# Mutating a nanobody against the antirestriction protein ArdR

The starting design was a 120-residue nanobody (VHH), modelled with its three CDR loops and part of its framework lying against the antirestriction protein ArdR of Marinobacter salsuginis. All structures and changes in binding described here were computed, not measured.

Target sequence: MTAPLNALSRKAFEFRSQRGLKGGVVLIYEGQAYGWKDGLRDAEHEKPGAIAVDENGMVFIAEGGSEYSGAKAWALHPQHMA

Starting design: QVQLQESGGGLVQAGGSLRLSCAASGSTSSIYTMGWYRQAPGKEREQVAGINRFGLEMYADSVKGRFTISRDNDTVYLQMNSLKPEDTAVYYCAAVAVLSVRPGDYYTYWGQGTQVTVSS

Modelled complex:
Amino acid sequence: MTAPLNALSRKAFEFRSQRGLKGGVVLIYEGQAYGWKDGLRDAEHEKPGAIAVDENGMVFIAEGGSEYSGAKAWALHPQHMA
Amino acid sequence: QVQLQESGGGLVQAGGSLRLSCAASGSTSSIYTMGWYRQAPGKEREQVAGINRFGLEMYADSVKGRFTISRDNDTVYLQMNSLKPEDTAVYYCAAVAVLSVRPGDYYTYWGQGTQVTVSS
């Protein structure tokens, strides 16, 4: 078993540290951190496949919808299961 | 169900050290991340440190270099060095359990909190 989500969690904490961010979620798309929100909300503002990472390092993925209208919902990334 | 038992809080002078412990019991195989939050009077609860099942350690900027999280089986420890009055808070152990591969099937368990007071 690998730790496939650790790279995303680490990237999010680095993004927070460089910017002094607390709480909320760091947004990552195609491996690049691009933003931050004060909570896990507004999936339609993000493309399907966008990643959100909270302060616990839990990783969420934007599912459904389209890149033109945005995703439908945030879901816990399935790779949390071992 | 997961139960969390915290210990190690107390009163200490600035510059001193404390070690917090949090033992998880019950259905602990589902725990993905354990860690610590703190809440000072009149402030929002904030994350302090966490560690996931793969050993990734996570720290708030305000404690980096001073606090160290570690895990031994289902017990996590927070070694707090070079304590400052600003570290005064109730410290809560938290454990995030993942119950299935279905979206949203995760839950956070909280301890009751332990008071840490740092005098100047």

Residues are numbered sequentially along each chain, not by an antibody scheme. In CDR1, Y32 rested against target M58 and H80. CDR2 lay along the target's N-terminal region, from T2 to F13, while CDR3 covered a largely hydrophobic surface including target M58, F60, A75, L76 and M81. The framework added polar contacts to target S17, K22, E55 and N56. Each step mutated the best design so far, called the incumbent.

## 1. F54Y/M58I

Scoring F54Y/M58I suggested far poorer binding to the target. Binder F54 had lain against target T2 and A3, and binder M58 against target F13 and N56. The variant could not be placed reliably, so neither mutation could be singled out, and the starting design was retained.

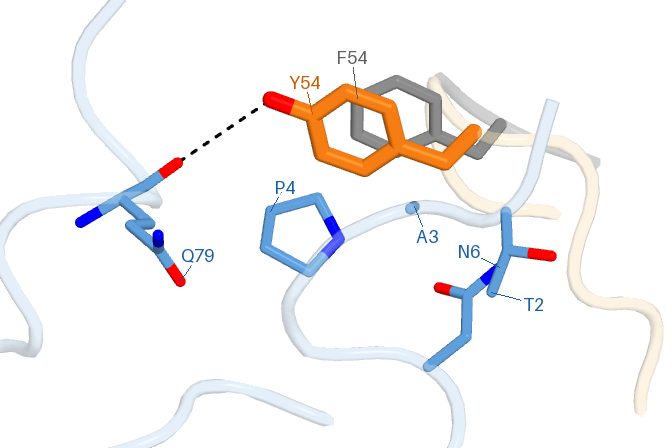
Close-up of F54Y, with the old side chain in gray, the new one in orange and target residues, including T2, A3 and N6, in blue. Here and below, any dashes link polar atoms that lie close in one sampled model; the text goes by what most predictions agree on, which may be fewer bonds.

## 2. Y32F

Predicted engagement of the target by the Y32F variant waned sharply. Binder Y32 had contacted target M58 and H80, and with phenylalanine no dependable complex emerged. Since only the hydroxyl was removed, that group may have mattered, although no hydrogen bond had been seen to explain why.

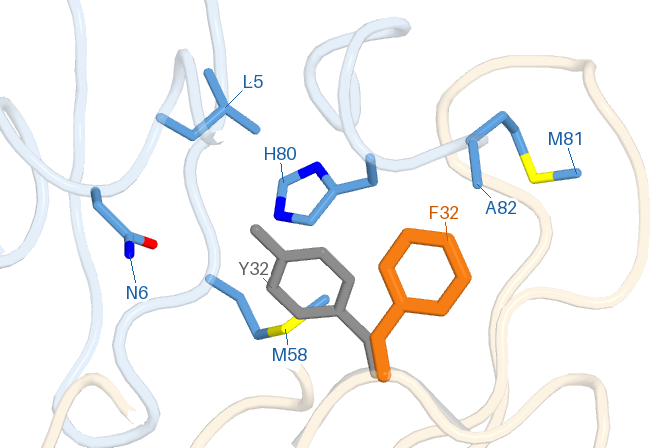
Y32F laid onto the earlier design's pose, near target L5, M58 and H80.

## 3. N52H

For binding the target, N52H was predicted to make the design far inferior to the incumbent. Binder N52 had hydrogen-bonded to target N6, whereas the variant had no well-defined placement. The rigid imidazole ring may have fitted poorly in the space the amide had occupied.

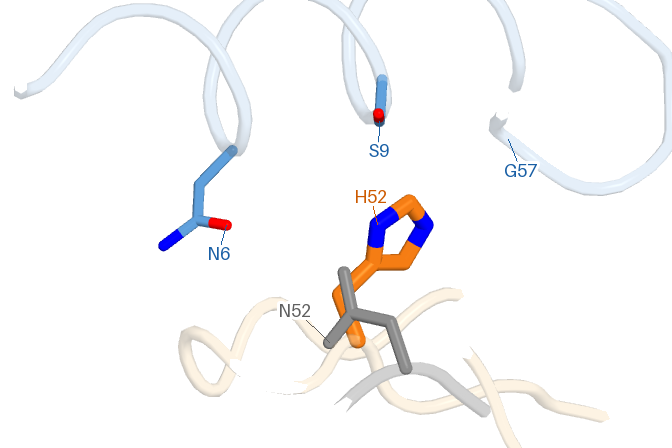
N52H beside target N6, S9 and G57.

## 4. G104A

G104A gave a better predicted binder and became the incumbent. Glycine at this CDR3 position had made no lasting contact, while alanine nestled against target F60, A75 and L76. The added methyl group probably filled a small hydrophobic space and may also have stiffened the loop.

Elsewhere, binder Y32 reached target L5, binder R53 hydrogen-bonded to the backbone of target H80, and the backbone of binder F54 bonded to target N6. The framework contacts from E46 to target K22 and from Q47 to target E55 were lost.

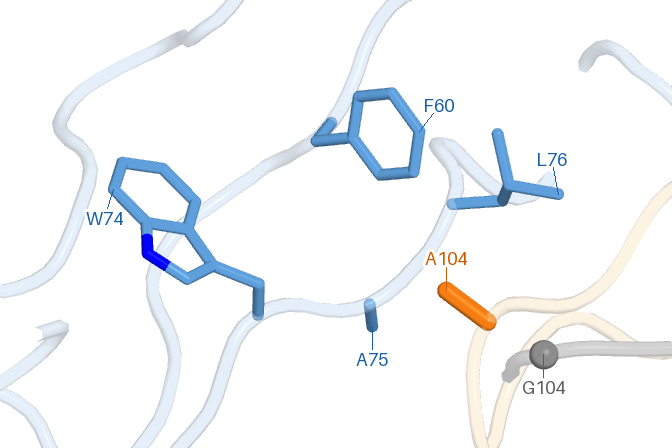
G104A with target F60, W74, A75 and L76.

## 5. F54M/Y106F

With F54M/Y106F, modelled binding deteriorated severely. Binder F54 had bonded to target N6 through its backbone. Binder Y106 had hydrogen-bonded to target D54 and N56 while lying against M58, F60 and L76. Phenylalanine cannot make those side-chain bonds, but with paired mutations and no trustworthy structure, the cause remained open.

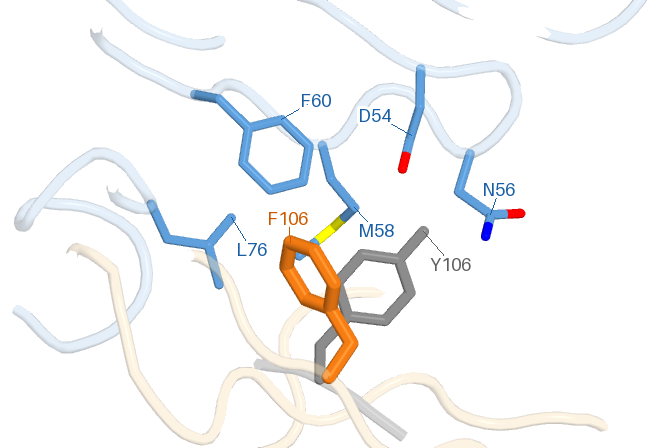
Y106F laid onto the earlier design's pose, among target D54, N56, M58, F60 and L76.

## 6. D105E

The computed outcome of D105E was essentially no change in engagement, and the mutation was not kept. Either acidic side chain only grazed target L76. Binder V98 gained contact with target L76, and binder Y106 lost its hydrogen bond to target D54, which suggested that this bond was dispensable.

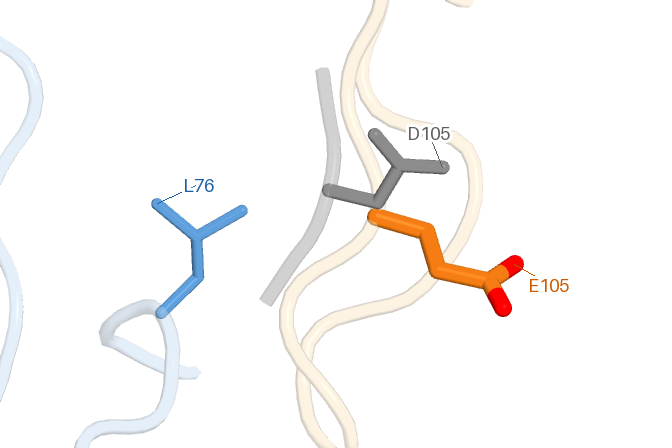
D105E next to target L76.

## 7. Y106W

Assessment of Y106W pointed to much poorer predicted binding. Binder Y106 had combined hydrogen bonds to target D54 and N56 with packing against M58, F60 and L76. The tryptophan variant found no convincing pose, plausibly because the indole was too bulky for this site.

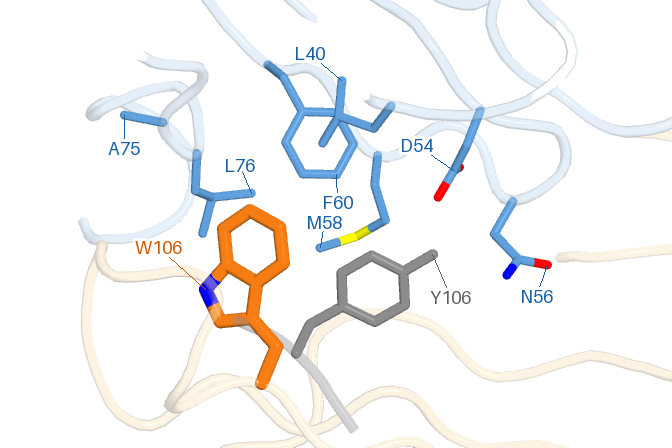
Y106W among target L40, D54, N56, M58, F60 and L76.

## 8. R53Y/A104V

Modelled engagement by the R53Y/A104V variant fell steeply. Binder R53 had hydrogen-bonded to the backbone of target H80 and A82, whereas tyrosine merely brushed A82. Binder V104 kept alanine's contacts and added target W74, but nearby binder Y106 lost target D54 and M58. Either the missing arginine bonds or crowding by the branched valine could have been responsible.

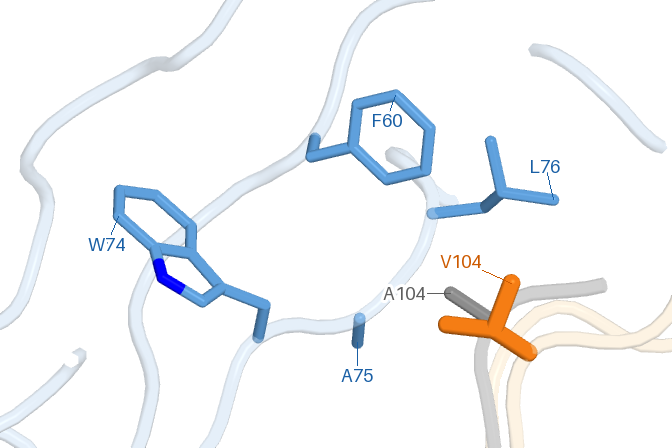
A104V against target F60, W74, A75 and L76.

## 9. R53P

R53P left the design far inferior to the incumbent in expected binding. The arginine's hydrogen bonds to the backbone of target H80 and A82 were no longer possible, and the variant's position was uncertain. Proline also restricts the main chain and may have distorted CDR2.

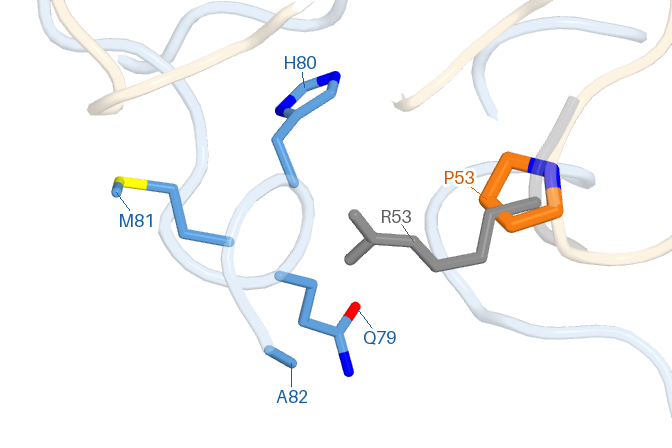
R53P laid onto the earlier design's pose, beside target Q79, H80, M81 and A82.

## 10. Y32H/R102H

Y32H/R102H yielded a much worse predicted binder. The nanobody adopted a different pose, in which its residue 32 left target L5 and H80, hydrogen-bonded to D54 and lay against N56 and M58. Binder residue 102 exchanged a salt bridge with target E63 for contact with target F13. The new contacts apparently did not compensate for the old arrangement.

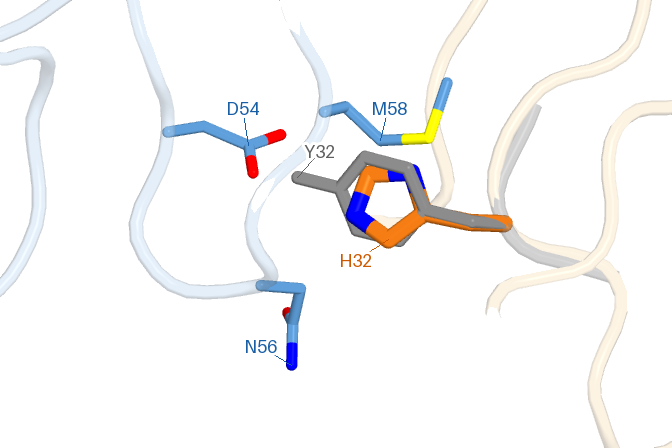
Y32H with target D54, N56 and M58, with the old binder laid onto the new pose.

## 11. V96T/D105E

For V96T/D105E, computed binding deteriorated greatly. Binder residue 96 still met target M58, while residue 105 lost its faint contact with target L76. Binder Y32, F54 and V98 lost contacts with target L5, N6 and H80, respectively, though other packing appeared. Because D105E alone had been neutral, V96T was the likelier cause, perhaps by placing a hydroxyl against the nonpolar methionine.

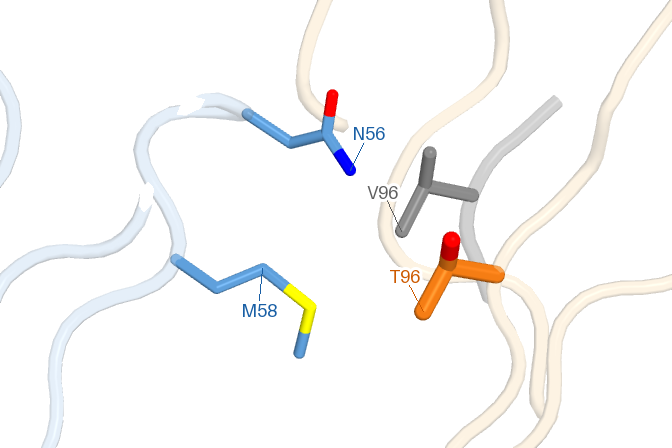
V96T near target N56 and M58.

## 12. Y32H/F54T

The predicted outcome of Y32H/F54T was a large loss of engagement. In a different pose, binder H32 contacted target N56 and M58 but not L5 or H80, and binder T54 lacked the earlier backbone bond to target N6. Both variants carrying Y32H had changed pose, suggesting that the tyrosine helped orient the nanobody, although neither isolated that mutation.

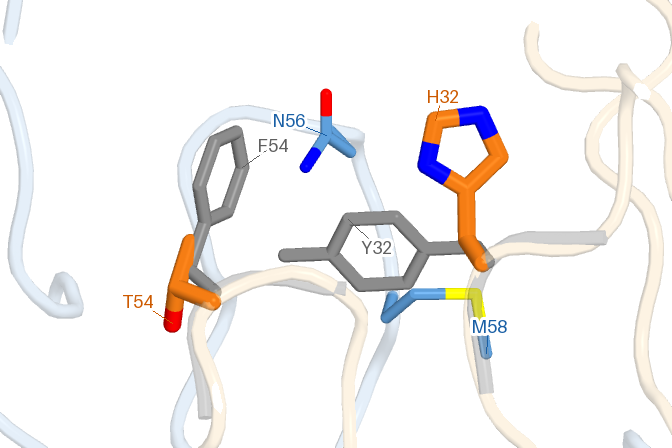
Y32H/F54T with target N56 and M58, with the old binder laid onto the new pose.

## 13. F54I/A104N

Modelling F54I/A104N suggested far weaker binding. Binder F54 had made a backbone bond to target N6, and binder A104 had fitted against target F60, A75 and L76. No reliable complex was obtained. A larger, polar asparagine would be expected to suit that patch poorly, but F54I may also have contributed.

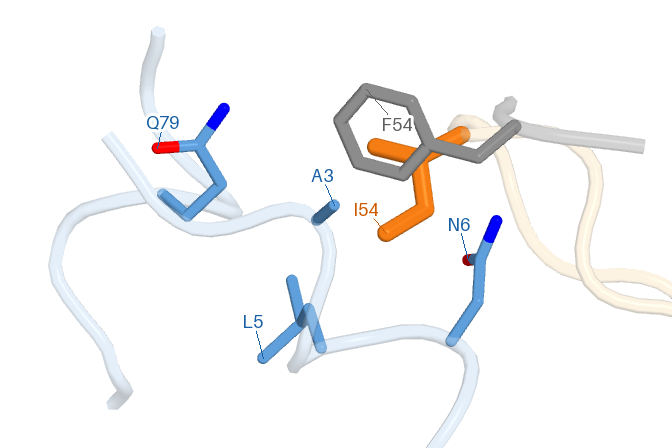
F54I near target A3, L5, N6 and Q79.

## 14. R53S/D105W

Predicted engagement by the R53S/D105W variant waned. Serine at binder position 53 did not replace arginine's bonds to the backbone of target H80 and A82, and binder W105, like the aspartate, only skimmed target L76. The other contact changes matched those of the neutral step 6, making the missing arginine the more plausible explanation.

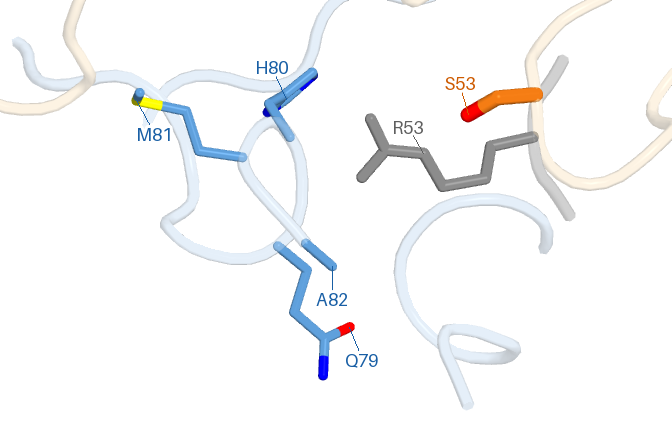
R53S beside target Q79, H80, M81 and A82.

## 15. T33V/F54Y

In predicted binding, T33V/F54Y was superior to the incumbent, and both mutations were carried forward with G104A. Binder T33 had made no stable contact, while valine lightly met target N56 and M58. Binder Y54 kept the backbone bond to target N6, lay against T2 and hydrogen-bonded to the backbone of Q79. The framework contacts with target K22 and E55 returned, and binder Y106 lost its bond to target D54.

F54Y had fared badly alongside M58I in step 1, so either its partner mutation or the background mattered. The gain here could not be assigned to one mutation.

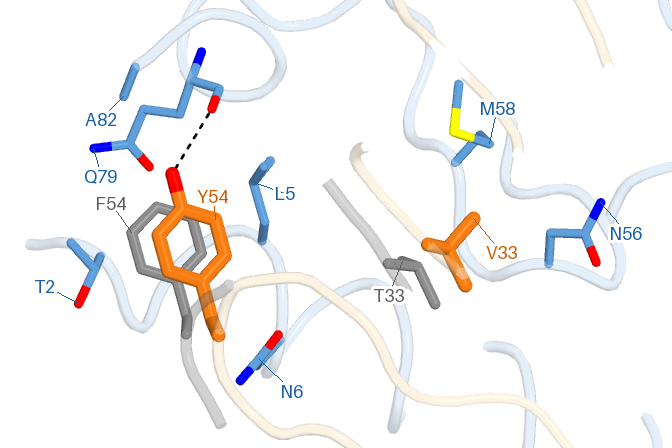
T33V/F54Y with target T2, N6, N56, M58 and Q79.

## 16. N52L/Y106L

N52L/Y106L produced a better modelled binder, which became the incumbent. The pose shifted, and binder residue 52 traded its hydrogen bond to target N6 for packing against target G57 and M58. Binder L106 retained target M58 and F60 but gave up L76.

Binder V33 settled more closely against target N56 and M58, while binder V96 lost target M58 and binder V98 lost target H80 and M81. Surrounding the target methionine with aliphatic side chains probably outweighed these losses, though neither leucine was tested alone.

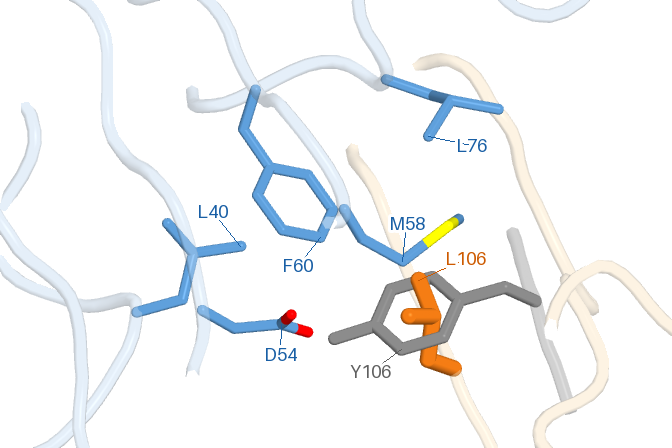
Y106L among target L40, D54, M58, F60 and L76.

## 17. V33P/L56H

With V33P/L56H, expected binding deteriorated sharply. Binder V33 had rested on target N56 and M58, and binder L56 on target F13. The variant could not be positioned with confidence. Proline may have disturbed CDR1, or the more polar histidine may have been a poor partner for the phenyl ring.

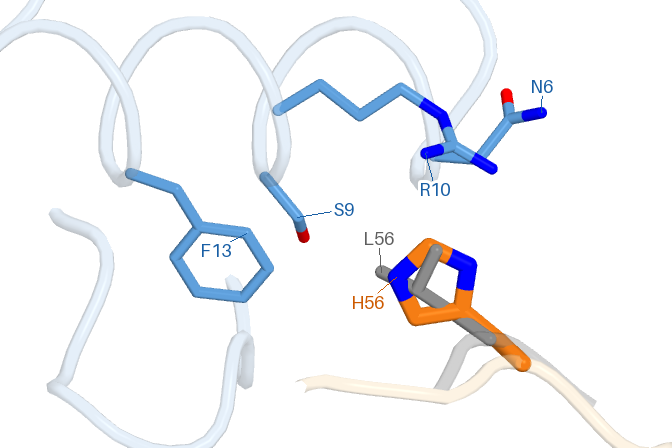
L56H laid onto the earlier design's pose, near target N6, S9, R10 and F13.

## 18. P103L

The computed result of P103L was a large loss of engagement. Binder P103 had only grazed target A73 and W74, and leucine still grazed W74. However, binder R102 lost its salt bridge to target E63 and its contact with A75, and binder L52 lost target M58. Proline therefore seemed to matter for the shape of CDR3 more than for its own contacts.

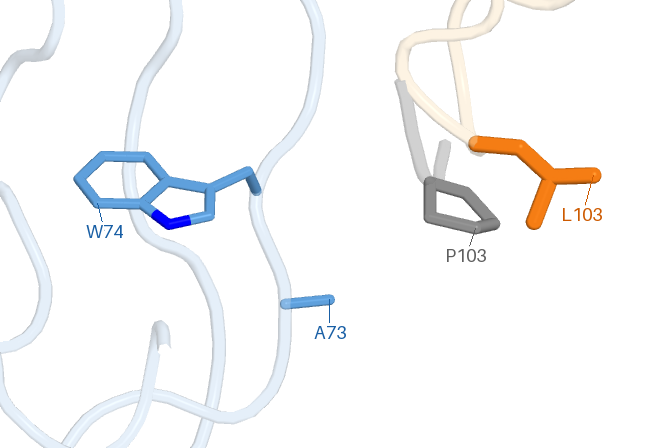
P103L beside target A73 and W74.

## 19. L52I/P103S

Scoring L52I/P103S suggested much poorer binding. Binder L52 had lain against target G57 and M58, and binder P103 had brushed target A73 and W74. No credible pose was found for the variant. Losing proline may again have altered CDR3, although isoleucine's branching near the backbone could also have spoiled the fit.

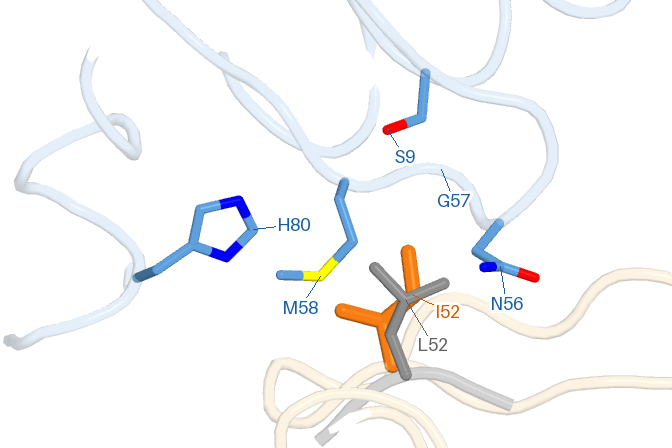
L52I near target N56, G57 and M58.

## The final design and what the target favors

The best design was the incumbent from step 16, carrying T33V/N52L/F54Y/G104A/Y106L. It was predicted to bind far better than the starting design, and its interface was modelled with confidence.

Final design: QVQLQESGGGLVQAGGSLRLSCAASGSTSSIYVMGWYRQAPGKEREQVAGILRYGLEMYADSVKGRFTISRDNDTVYLQMNSLKPEDTAVYYCAAVAVLSVRPADLYTYWGQGTQVTVSS

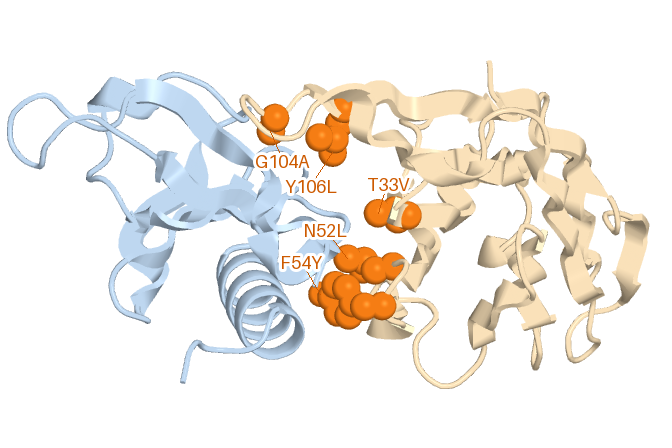
The whole final complex, with the target in pale blue, the binder in pale orange and side chains that differ from the start as orange spheres.

The predictions favored compact nonpolar side chains around target M58, F60 and A75. Binder V33, L52 and L106 joined Y32 around the methionine, while binder A104 fitted against target F60 and A75. Alanine at 104 was the only improvement isolated by a single mutation. Backbone hydrogen bonds from binder V101 to target L76 and from binder A104 to target W74 tied CDR3 to a target strand.

Around this core, the favored design placed binder Y54 against target L5, N6 and S9, and binder L56 and M58 against target F13. Binder R102 formed a salt bridge with target E63, and framework residues Q47 and D61 supplied hydrogen bonds. The predictions also favored keeping the binder's tyrosine at 32, proline at 103 and probably arginine at 53, although that arginine was not among the final contacts. They argued against tryptophan at 106, histidine at 52 and proline at 53 and, less certainly because the mutations were paired, against a polar residue at 96 or a side chain larger than alanine at 104.